Mutations in a minibinder against single-stranded DNA-binding protein

The target was single-stranded DNA-binding protein from Pseudomonadota.

Target sequence: MDRASFELIGNVGKLEIKPTNSGRQVAIISLATSERWKTEDGEKHERTYWHRVAVFAPAKVALIASMVQQGTRLRLVGQIRPGSWEDERGQTRYTVEFVISGVGEVEILARGKPKADAERAADKANASGSTGSARRTPA

Starting binder sequence: DDIDEEPQSYFNMGRFYFVEELGQDPRRYRRLARRYRRRMRGMDEDEAFDLFLDFIDEFEERYLS

Backbone model:
Amino acid sequence: MDRASFELIGNVGKLEIKPTNSGRQVAIISLATSERWKTEDGEKHERTYWHRVAVFAPAKVALIASMVQQGTRLRLVGQIRPGSWEDERGQTRYTVEFVISGVGEVEILARGKPKADAERAADKANASGSTGSARRTPA
Amino acid sequence: DDIDEEPQSYFNMGRFYFVEELGQDPRRYRRLARRYRRRMRGMDEDEAFDLFLDFIDEFEERYLS
């Protein structure tokens, strides 16, 4: 059976949950994942990637609204969908969408403290430049 | 670089849920989404998300309830 799924394990950076006028909630999660490796000379390296994940399934959004905040460590499982949109010049721009549906998973692995992430996010917003490498987690 | 932040992708994400998972009519979704996509151009991220929520309200009111 063919399958295109994602699994992301990382920490919540930005979480947007807003209700529609009808009361449906939609959640957009910005999740940070890190890769670590060593080069041939033995130096350790770390790189952080950001992923935007949308959650529409009502039960899963309710779980997120009650249990998830900036800094929370999550395991997210959902489906990868290629997408596209047409820009104002008529050119097709291709995207990859990360969406959690009714068959996906939202698992809370740890409730992090949002203090450090919130302060770093505020710093990035003020500076407007986001090189970010000096602000990685302490070893 | 800005792919993860592009608000136009909201409509692709919504299509996956409303059309593919919930089985709603793709023509109805696309037609309404096109109107909102045009209005979204030039908006900042907060305005764009609010507009997308308005789209969801209208789509659900017309076709789900």
């Amino acid at each position: 059976m063919d399958r295109a799924s994602f699994e992301l394990i990382g920490n919540v950076g930005k979480l947007e949950i807003k209700p529609t006028n009808s009361g449906r909630q939609v959640a957009i999660i910005s999740l940070a994942t890190s890769e670590r490796w060593k080069t041939e000379d033995g130096e350790k390296h770390e790189r952080t990637y950001w992923h935007r994940v949308a959650v529409f399934a009502p039960a899963k959004v309710a779980l997120i609204a009650s249990m998830v905040q900036q800094g929370t460590r999550l395991r997210l499982v959902g489906q990868i969908r290629p997408g596209s949109w047409e820009d104002e010049r008529g050119q097709t721009r291709y995207t990859v969408e990360f969406v959690i549906s009714g068959v996906g998973e939202v698992e809370i692995l740890a409730r992090g403290k949002p203090k450090a992430d919130a302060e770093r996010a505020a710093d990035k917003a003020n500076a407007s430049g986001s090189t970010g490498s000096a602000r990685r987690t302490p070893a | 670089d800005d792919i993860d932040e592009e608000p136009q992708s909201y409509f692709n994400m919504g299509r996956f849920y409303f059309v593919e998972e919930l089985g709603q009519d793709p023509r109805r979704y696309r037609r309404l989404a096109r109107r909102y996509r045009r209005r979204m151009r030039g908006m900042d991220e907060d305005e764009a998300f609010d507009l997308f929520l308005d789209f969801i309200d209208e789509f659900e009111e017309r076709y789900l309830s």

All structures and outcomes here were computed rather than measured, so real binding may differ.

The first trial changed the binder's Glu21 to Asp and Leu53 to Phe, and predicted binding was far weaker. Glu21, in helix 1, had touched target Ser101 and hydrogen bonded to the backbone of Gly102. Leu53, in helix 3, had rested against target Lys18, Thr20 and Val26. The variant could not be placed reliably. Aspartate may have been too short or phenylalanine too bulky, and the starting design remained the current lead.

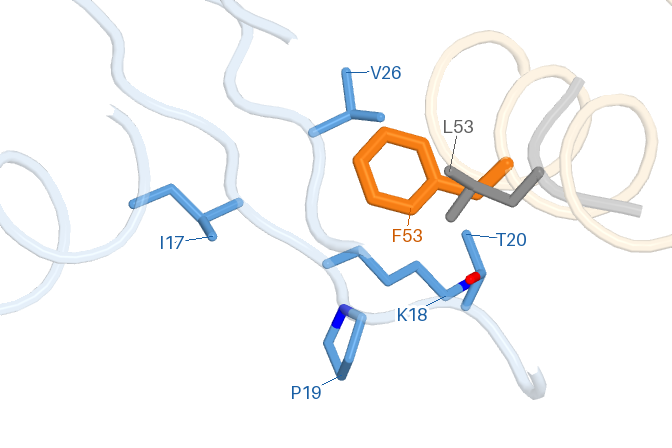
Leu53 to Phe, with the old side chain gray, the new one orange and target residues including Lys18, Thr20 and Val26 blue. Dashes in these pictures mark polar contacts in a single prediction; the discussion ignores those that don't recur across predictions.

Changing Asp4 to Val and Gln8 to Lys was predicted to weaken binding greatly. Asp4, in the binder's opening loop, had only grazed target Arg52, while Gln8 in helix 1 had lain against target Trp85. No dependable complex emerged. Both mutations made the binder less negative, which may have been unfavorable near a target arginine.

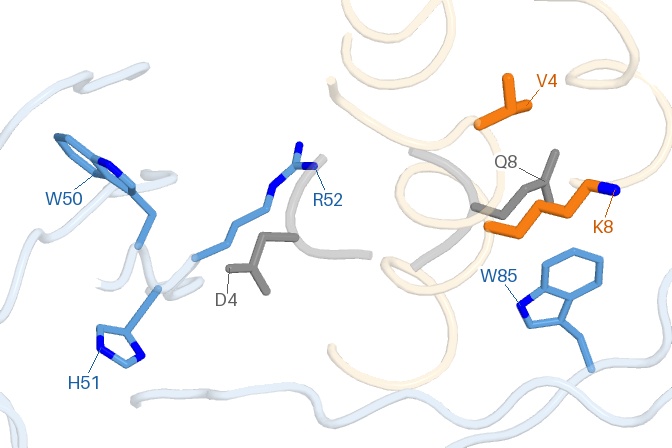
Gln8 to Lys and Asp4 to Val, with target Trp50, His51, Arg52 and Trp85.

With Glu20 to Lys and Glu21 to Leu, the binder underperformed badly in silico. Glu20 had formed a salt bridge from helix 1 to target Arg81, and Glu21 had bonded to the target backbone at Gly102. The new arrangement was uncertain, but lysine would be expected to repel arginine, and a leucine side chain cannot form hydrogen bonds.

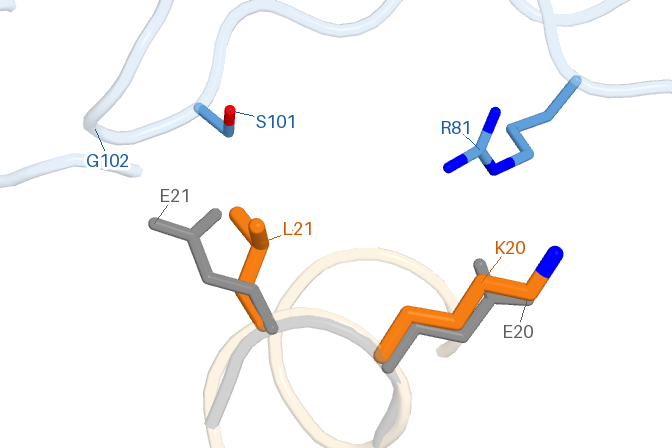
Glu20 to Lys and Glu21 to Leu, overlaid on the earlier pose beside target Arg81, Ser101 and Gly102.

The next trial paired Gln8 to Asn with Ile56 to Val, and predicted binding was much weaker. Gln8 had met target Trp85, and Ile56 in helix 3 had met target Thr20. Each mutation preserved the side chain's character while removing a carbon, so lost reach was a plausible cause, though there was no trustworthy pose to confirm it.

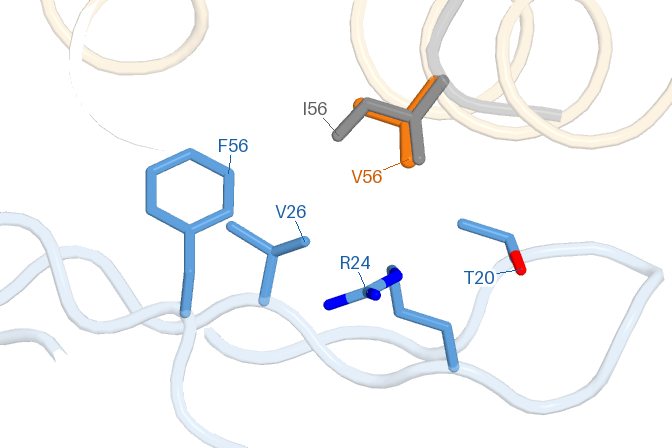
Ile56 to Val, with target Thr20, Arg24, Val26 and Phe56.

Asp46 to Met and Phe49 to Asn, both in helix 3, were together predicted to be very harmful. Asp46 had sat near the like charge of target Glu16, while Phe49 had covered target Lys18, Val26 and Ile28. The variant found no convincing position. Any relief from removing the repulsion was probably outweighed by putting a small polar group over a largely hydrophobic patch.

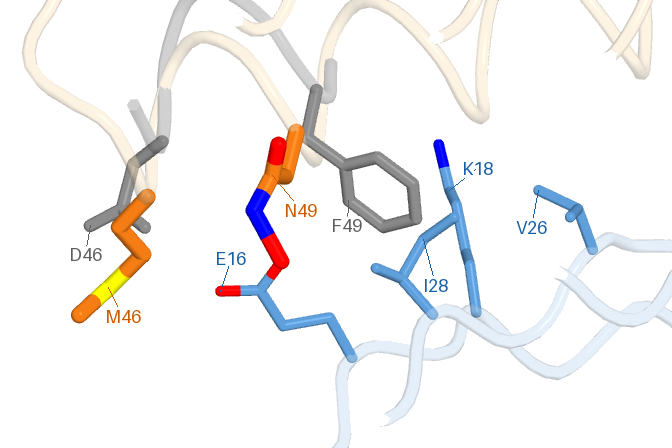
Phe49 to Asn and Asp46 to Met, with target Glu16, Lys18, Val26 and Ile28.

Changing Leu53 to Val and Glu60 to Val was predicted to strengthen binding. Where Leu53 had touched target Lys18, Thr20 and Val26, valine kept only Lys18. Farther along helix 3, position 60 gave up its salt bridge with target Arg24 but stayed against that residue and also reached Ser22. Elsewhere, binder Ile3, Tyr10 and Tyr17 gained contacts with target Val96, Arg52 and Ser101, respectively, while others were lost, including binder Phe18 with target Arg24. Compact side chains may have let the binder settle differently, though neither mutation could be credited alone. Both were carried forward in the current lead.

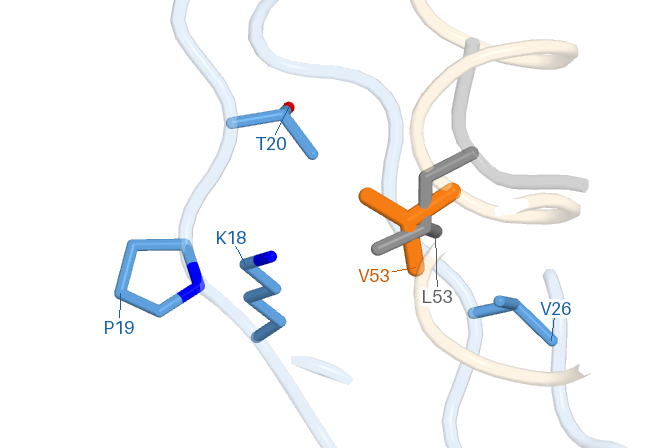
Leu53 to Val, with target Lys18, Pro19, Thr20 and Val26.

On that background, a variant with Asp2 to Glu and Ile56 to Leu outperformed the current lead in silico. Loop position 2 made no lasting contact in either form. Ile56 had by then been touching target Val26, and leucine kept that contact while extending to Gln25. Binder Val60 shifted from target Arg24 to Gln25, and binder Tyr17 lost a hydrogen bond to Arg24. Leucine branches farther from the backbone than isoleucine, which may have suited this stretch of the target, although it was not tested alone. The current lead took on both mutations.

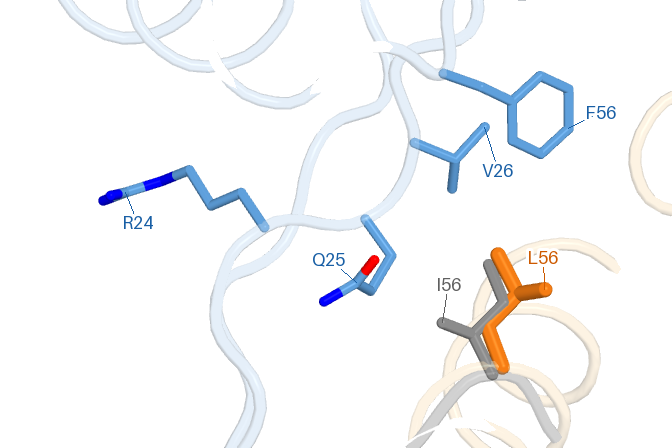
Ile56 to Leu, with target Arg24, Gln25, Val26 and Phe56.

Asp4 to Glu with Tyr17 to Arg made predicted binding far weaker. Asp4 had only brushed target Tyr94 and Thr95, whereas Tyr17 in helix 1 had fitted against target Phe56, Ala57 and Ser101. The variant's placement was unreliable. The likelier cause was the exchange of an aromatic ring for a flexible, charged chain beside a mostly nonpolar surface.

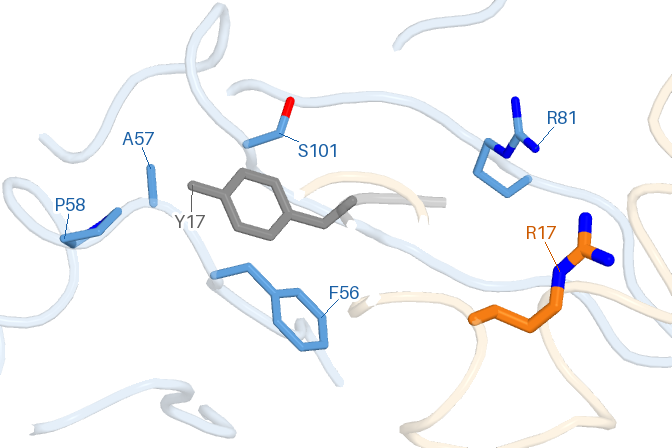
Tyr17 to Arg, overlaid on the earlier pose near target Phe56, Ala57, Arg81 and Ser101.

The combination of Ile3 to Val and Asn12 to His was predicted to weaken binding sharply. Loop position 3 lost a faint contact with target Tyr94. Asn12, in helix 1, had hydrogen bonded to target Glu97 and the backbone of Ser84, whereas histidine merely leaned on Gly83 and Glu97. Binder Glu6 also left target Trp85, among other shifts. The ring apparently could not reproduce the bonding geometry of the small amide.

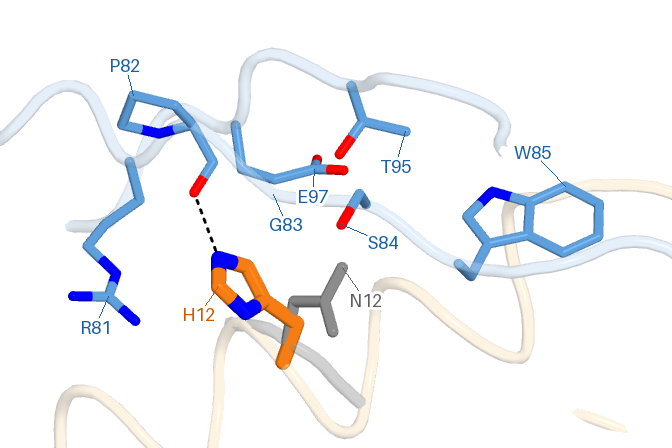
Asn12 to His, with target residues including Gly83, Ser84, Trp85 and Glu97.

With Ile3 to Leu and Pro7 to Met, the design underperformed in silico. Ile3 and Pro7 had made only glancing contact with target Tyr94 and Arg52, respectively, and neither replacement engaged the target consistently. Binder Glu5 gained target Trp85 and Thr95, but binder Glu6 left Trp85 and approached the like charge of target Glu16, and binder Asn12 lost its bond to target Glu97. Proline, near the start of helix 1, may have helped orient the preceding loop.

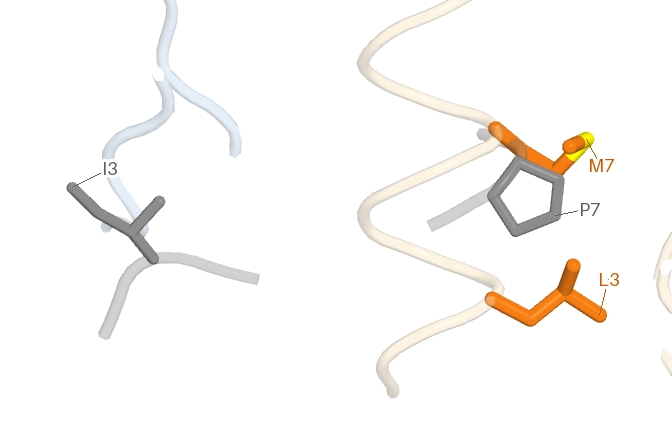
Ile3 to Leu and Pro7 to Met, with the old binder overlaid on the new pose and no target residue near enough to draw.

Mutating Met13 to Leu and Glu61 to Asp was predicted to be very harmful. Met13, in helix 1, had nestled among target Ala54, Phe56, Glu97 and Val99, while Glu61 in helix 3 had scarcely reached target Asn21 and Ser22. No clear binding mode remained. Flexible, unbranched methionine perhaps fitted a space that leucine could not, despite their similar hydrophobicity.

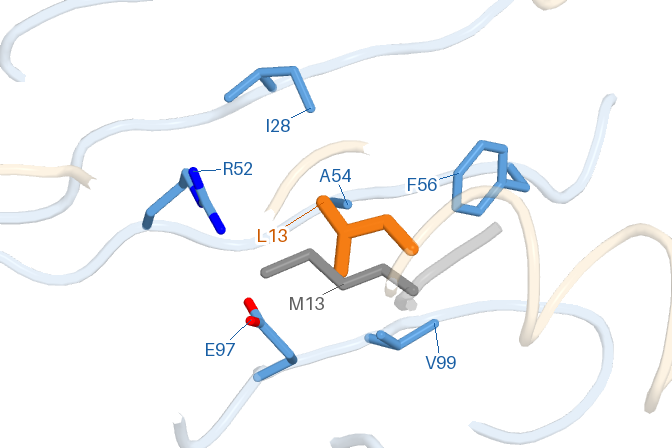
Met13 to Leu, with target residues including Ala54, Phe56, Glu97 and Val99.

After Ile3 to Asn and Gln8 to His, predicted binding was much weaker. Position 3 lost its light touch on target Tyr94, but histidine still lay against target Trp85. Binder Glu6 traded Trp85 for a salt bridge with target Arg52, binder Glu5 picked up Trp85, and binder Arg41 lost target Glu88. These mixed changes did not explain the size of the drop.

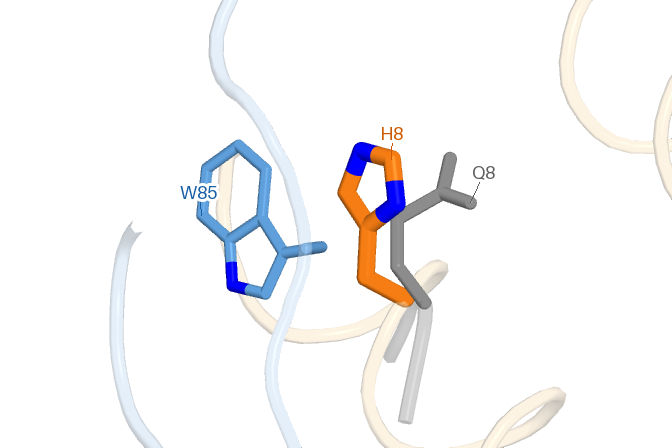
Gln8 to His, with target Trp85.

Glu6 to Asp together with Arg15 to Tyr was predicted to be helpful. In the opening loop, Glu6 had touched target Trp85 and used its backbone to bond with target Arg52, and aspartate kept only the Trp85 contact. Position 15, in helix 1, had no persistent partner on the target before or after. Binder Val53 gained target Thr20, while binder Ser9 lost target Glu97. The contacts offered no clear reason for the gain. Both mutations joined the current lead.

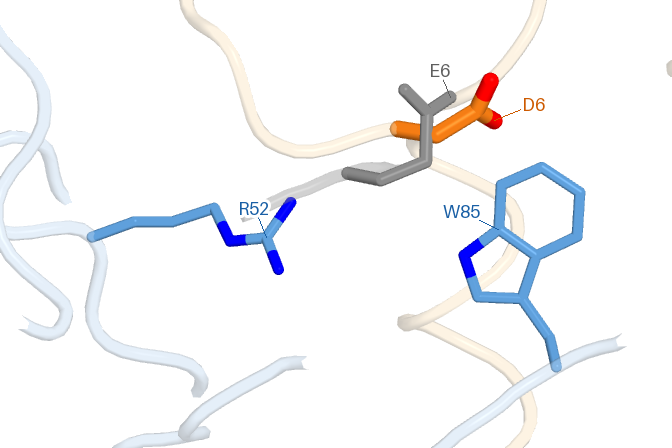
Glu6 to Asp, with target Arg52 and Trp85.

A trial of Asp1 to Thr and Phe49 to Tyr gave weaker predicted binding. The binder's first residue went from skimming target Asn126 and Thr137 to resting on Tyr94. Tyr49 retained phenylalanine's contacts with target Glu16, Ile17, Val26 and Ile28, added Lys18, and hydrogen bonded to the backbones of Lys18 and Val26. The added contacts did not account for the result, though burying a hydroxyl can cost more than its new bonds repay.

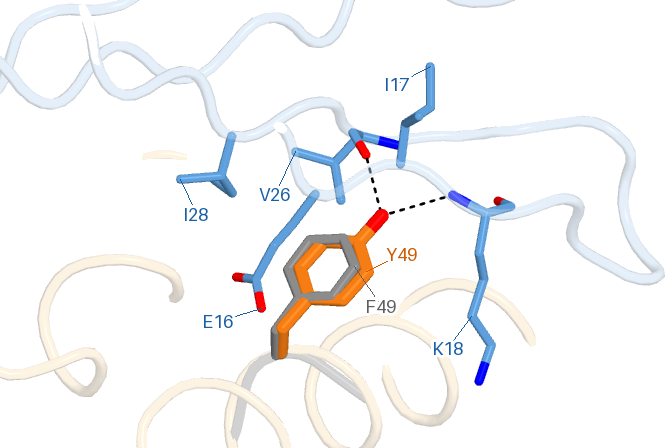
Phe49 to Tyr, with target Glu16, Ile17, Lys18, Val26 and Ile28.

A variant carrying Gln8 to His and Phe11 to Met underperformed severely in silico. Gln8 had lain against target Trp85, while Phe11, also in helix 1, had made no regular target contact. With the complex unresolved, an altered fit at Trp85 could not be distinguished from an effect on the binder's own structure.

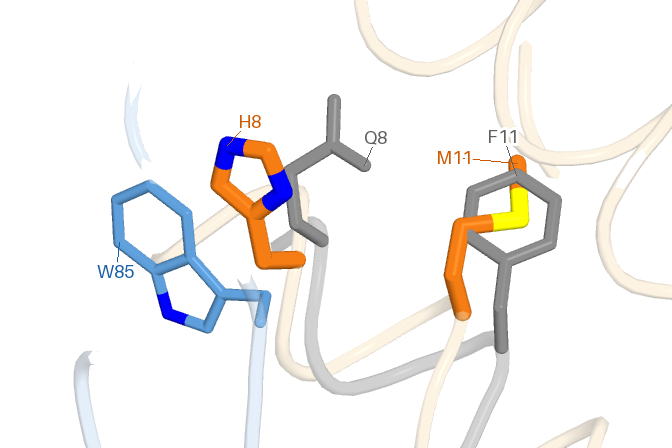
Gln8 to His and Phe11 to Met, with target Trp85.

Pairing Gln8 to His with Glu20 to Asp was predicted to weaken binding greatly. The original residues had engaged target Trp85 and Arg81, respectively, and the variant had no credible placement. Aspartate kept the charge but may have lacked the reach for the salt bridge. However, every variant with His8 had fared poorly, so histidine alone might have been responsible.

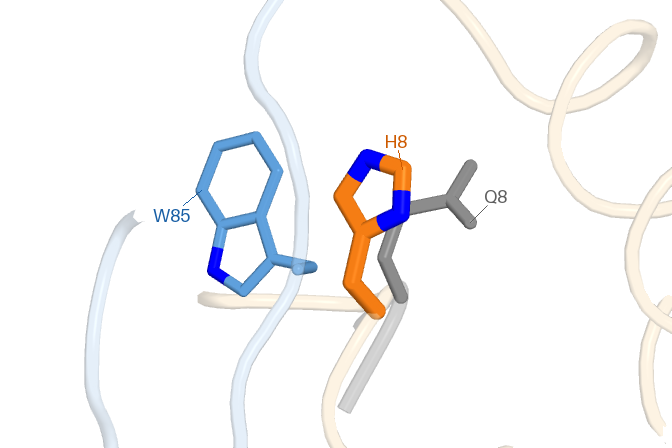
Gln8 to His, shown beside target Trp85.

Changing Tyr10 to Arg and Phe52 to Ile left predicted binding far weaker. Tyr10 in helix 1 had contacted target Ile28 and Arg52, and Phe52 in helix 3 had contacted target Val26 and Phe56. The new contacts could not be established. Removing both rings probably reduced coverage of the hydrophobic surface, and the new arginine may have been repelled by target Arg52.

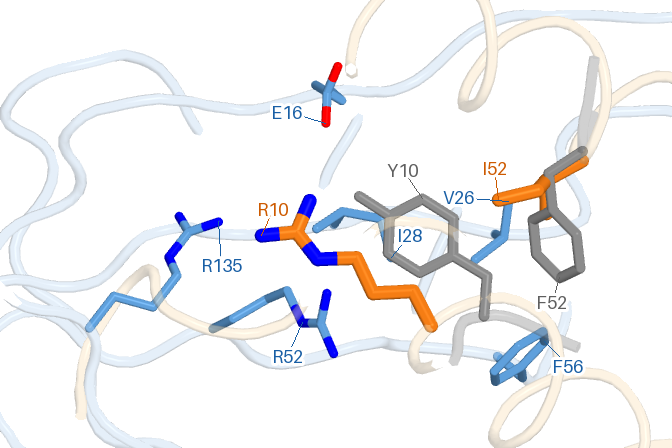
Tyr10 to Arg and Phe52 to Ile, overlaid on the earlier pose near target Val26, Ile28, Arg52 and Phe56.

The best design overall carried Asp2 to Glu, Glu6 to Asp, Arg15 to Tyr, Leu53 to Val, Ile56 to Leu and Glu60 to Val. Its predicted binding was far stronger than that of the starting design, and its interface was modelled with confidence.

Final binder sequence: DEIDEDPQSYFNMGYFYFVEELGQDPRRYRRLARRYRRRMRGMDEDEAFDLFVDFLDEFVERYLS

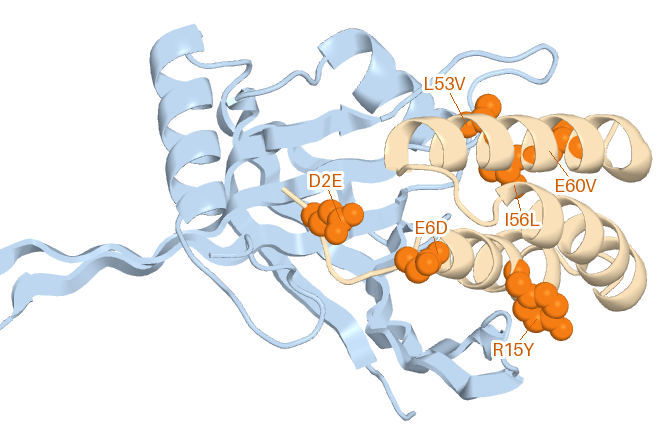
The whole final complex, with the target pale blue, the binder pale orange and side chains that differ from the start as orange spheres.

Taken together, the predictions favored a binder that covered the target's Val26, Ile28, Ala54, Phe56 and Val99 with aromatic and flexible nonpolar side chains. Binder Tyr10, Met13, Phe16, Tyr17, Phe49 and Phe52 supplied much of that cover. Along target Lys18 to Val26, the favored combination was aliphatic, with valine at binder positions 53 and 60 and leucine at 56.

Around that center, the predictions favored polar side chains of particular lengths: binder Gln8 against target Trp85, Asn12 at the backbone of target Ser84, Glu20 opposite target Arg81, and Glu21 at target Ser101 and Gly102. Binder Asp50 paired with target Lys18, and binder Asp57 bonded to the target loop from Thr20 to Ser22, though neither was varied.

Because mutations always came in pairs, the warnings for individual positions remained inferences. The predictions argued against placing arginine at binder positions 10 or 17, adding polarity at 49, branching the side chain at 13, shortening or reversing the acids at 20 and 21, and replacing Ile3, Gln8 or Asn12. They favored keeping the hydrophobic center intact and its polar neighbors within reach of their partners.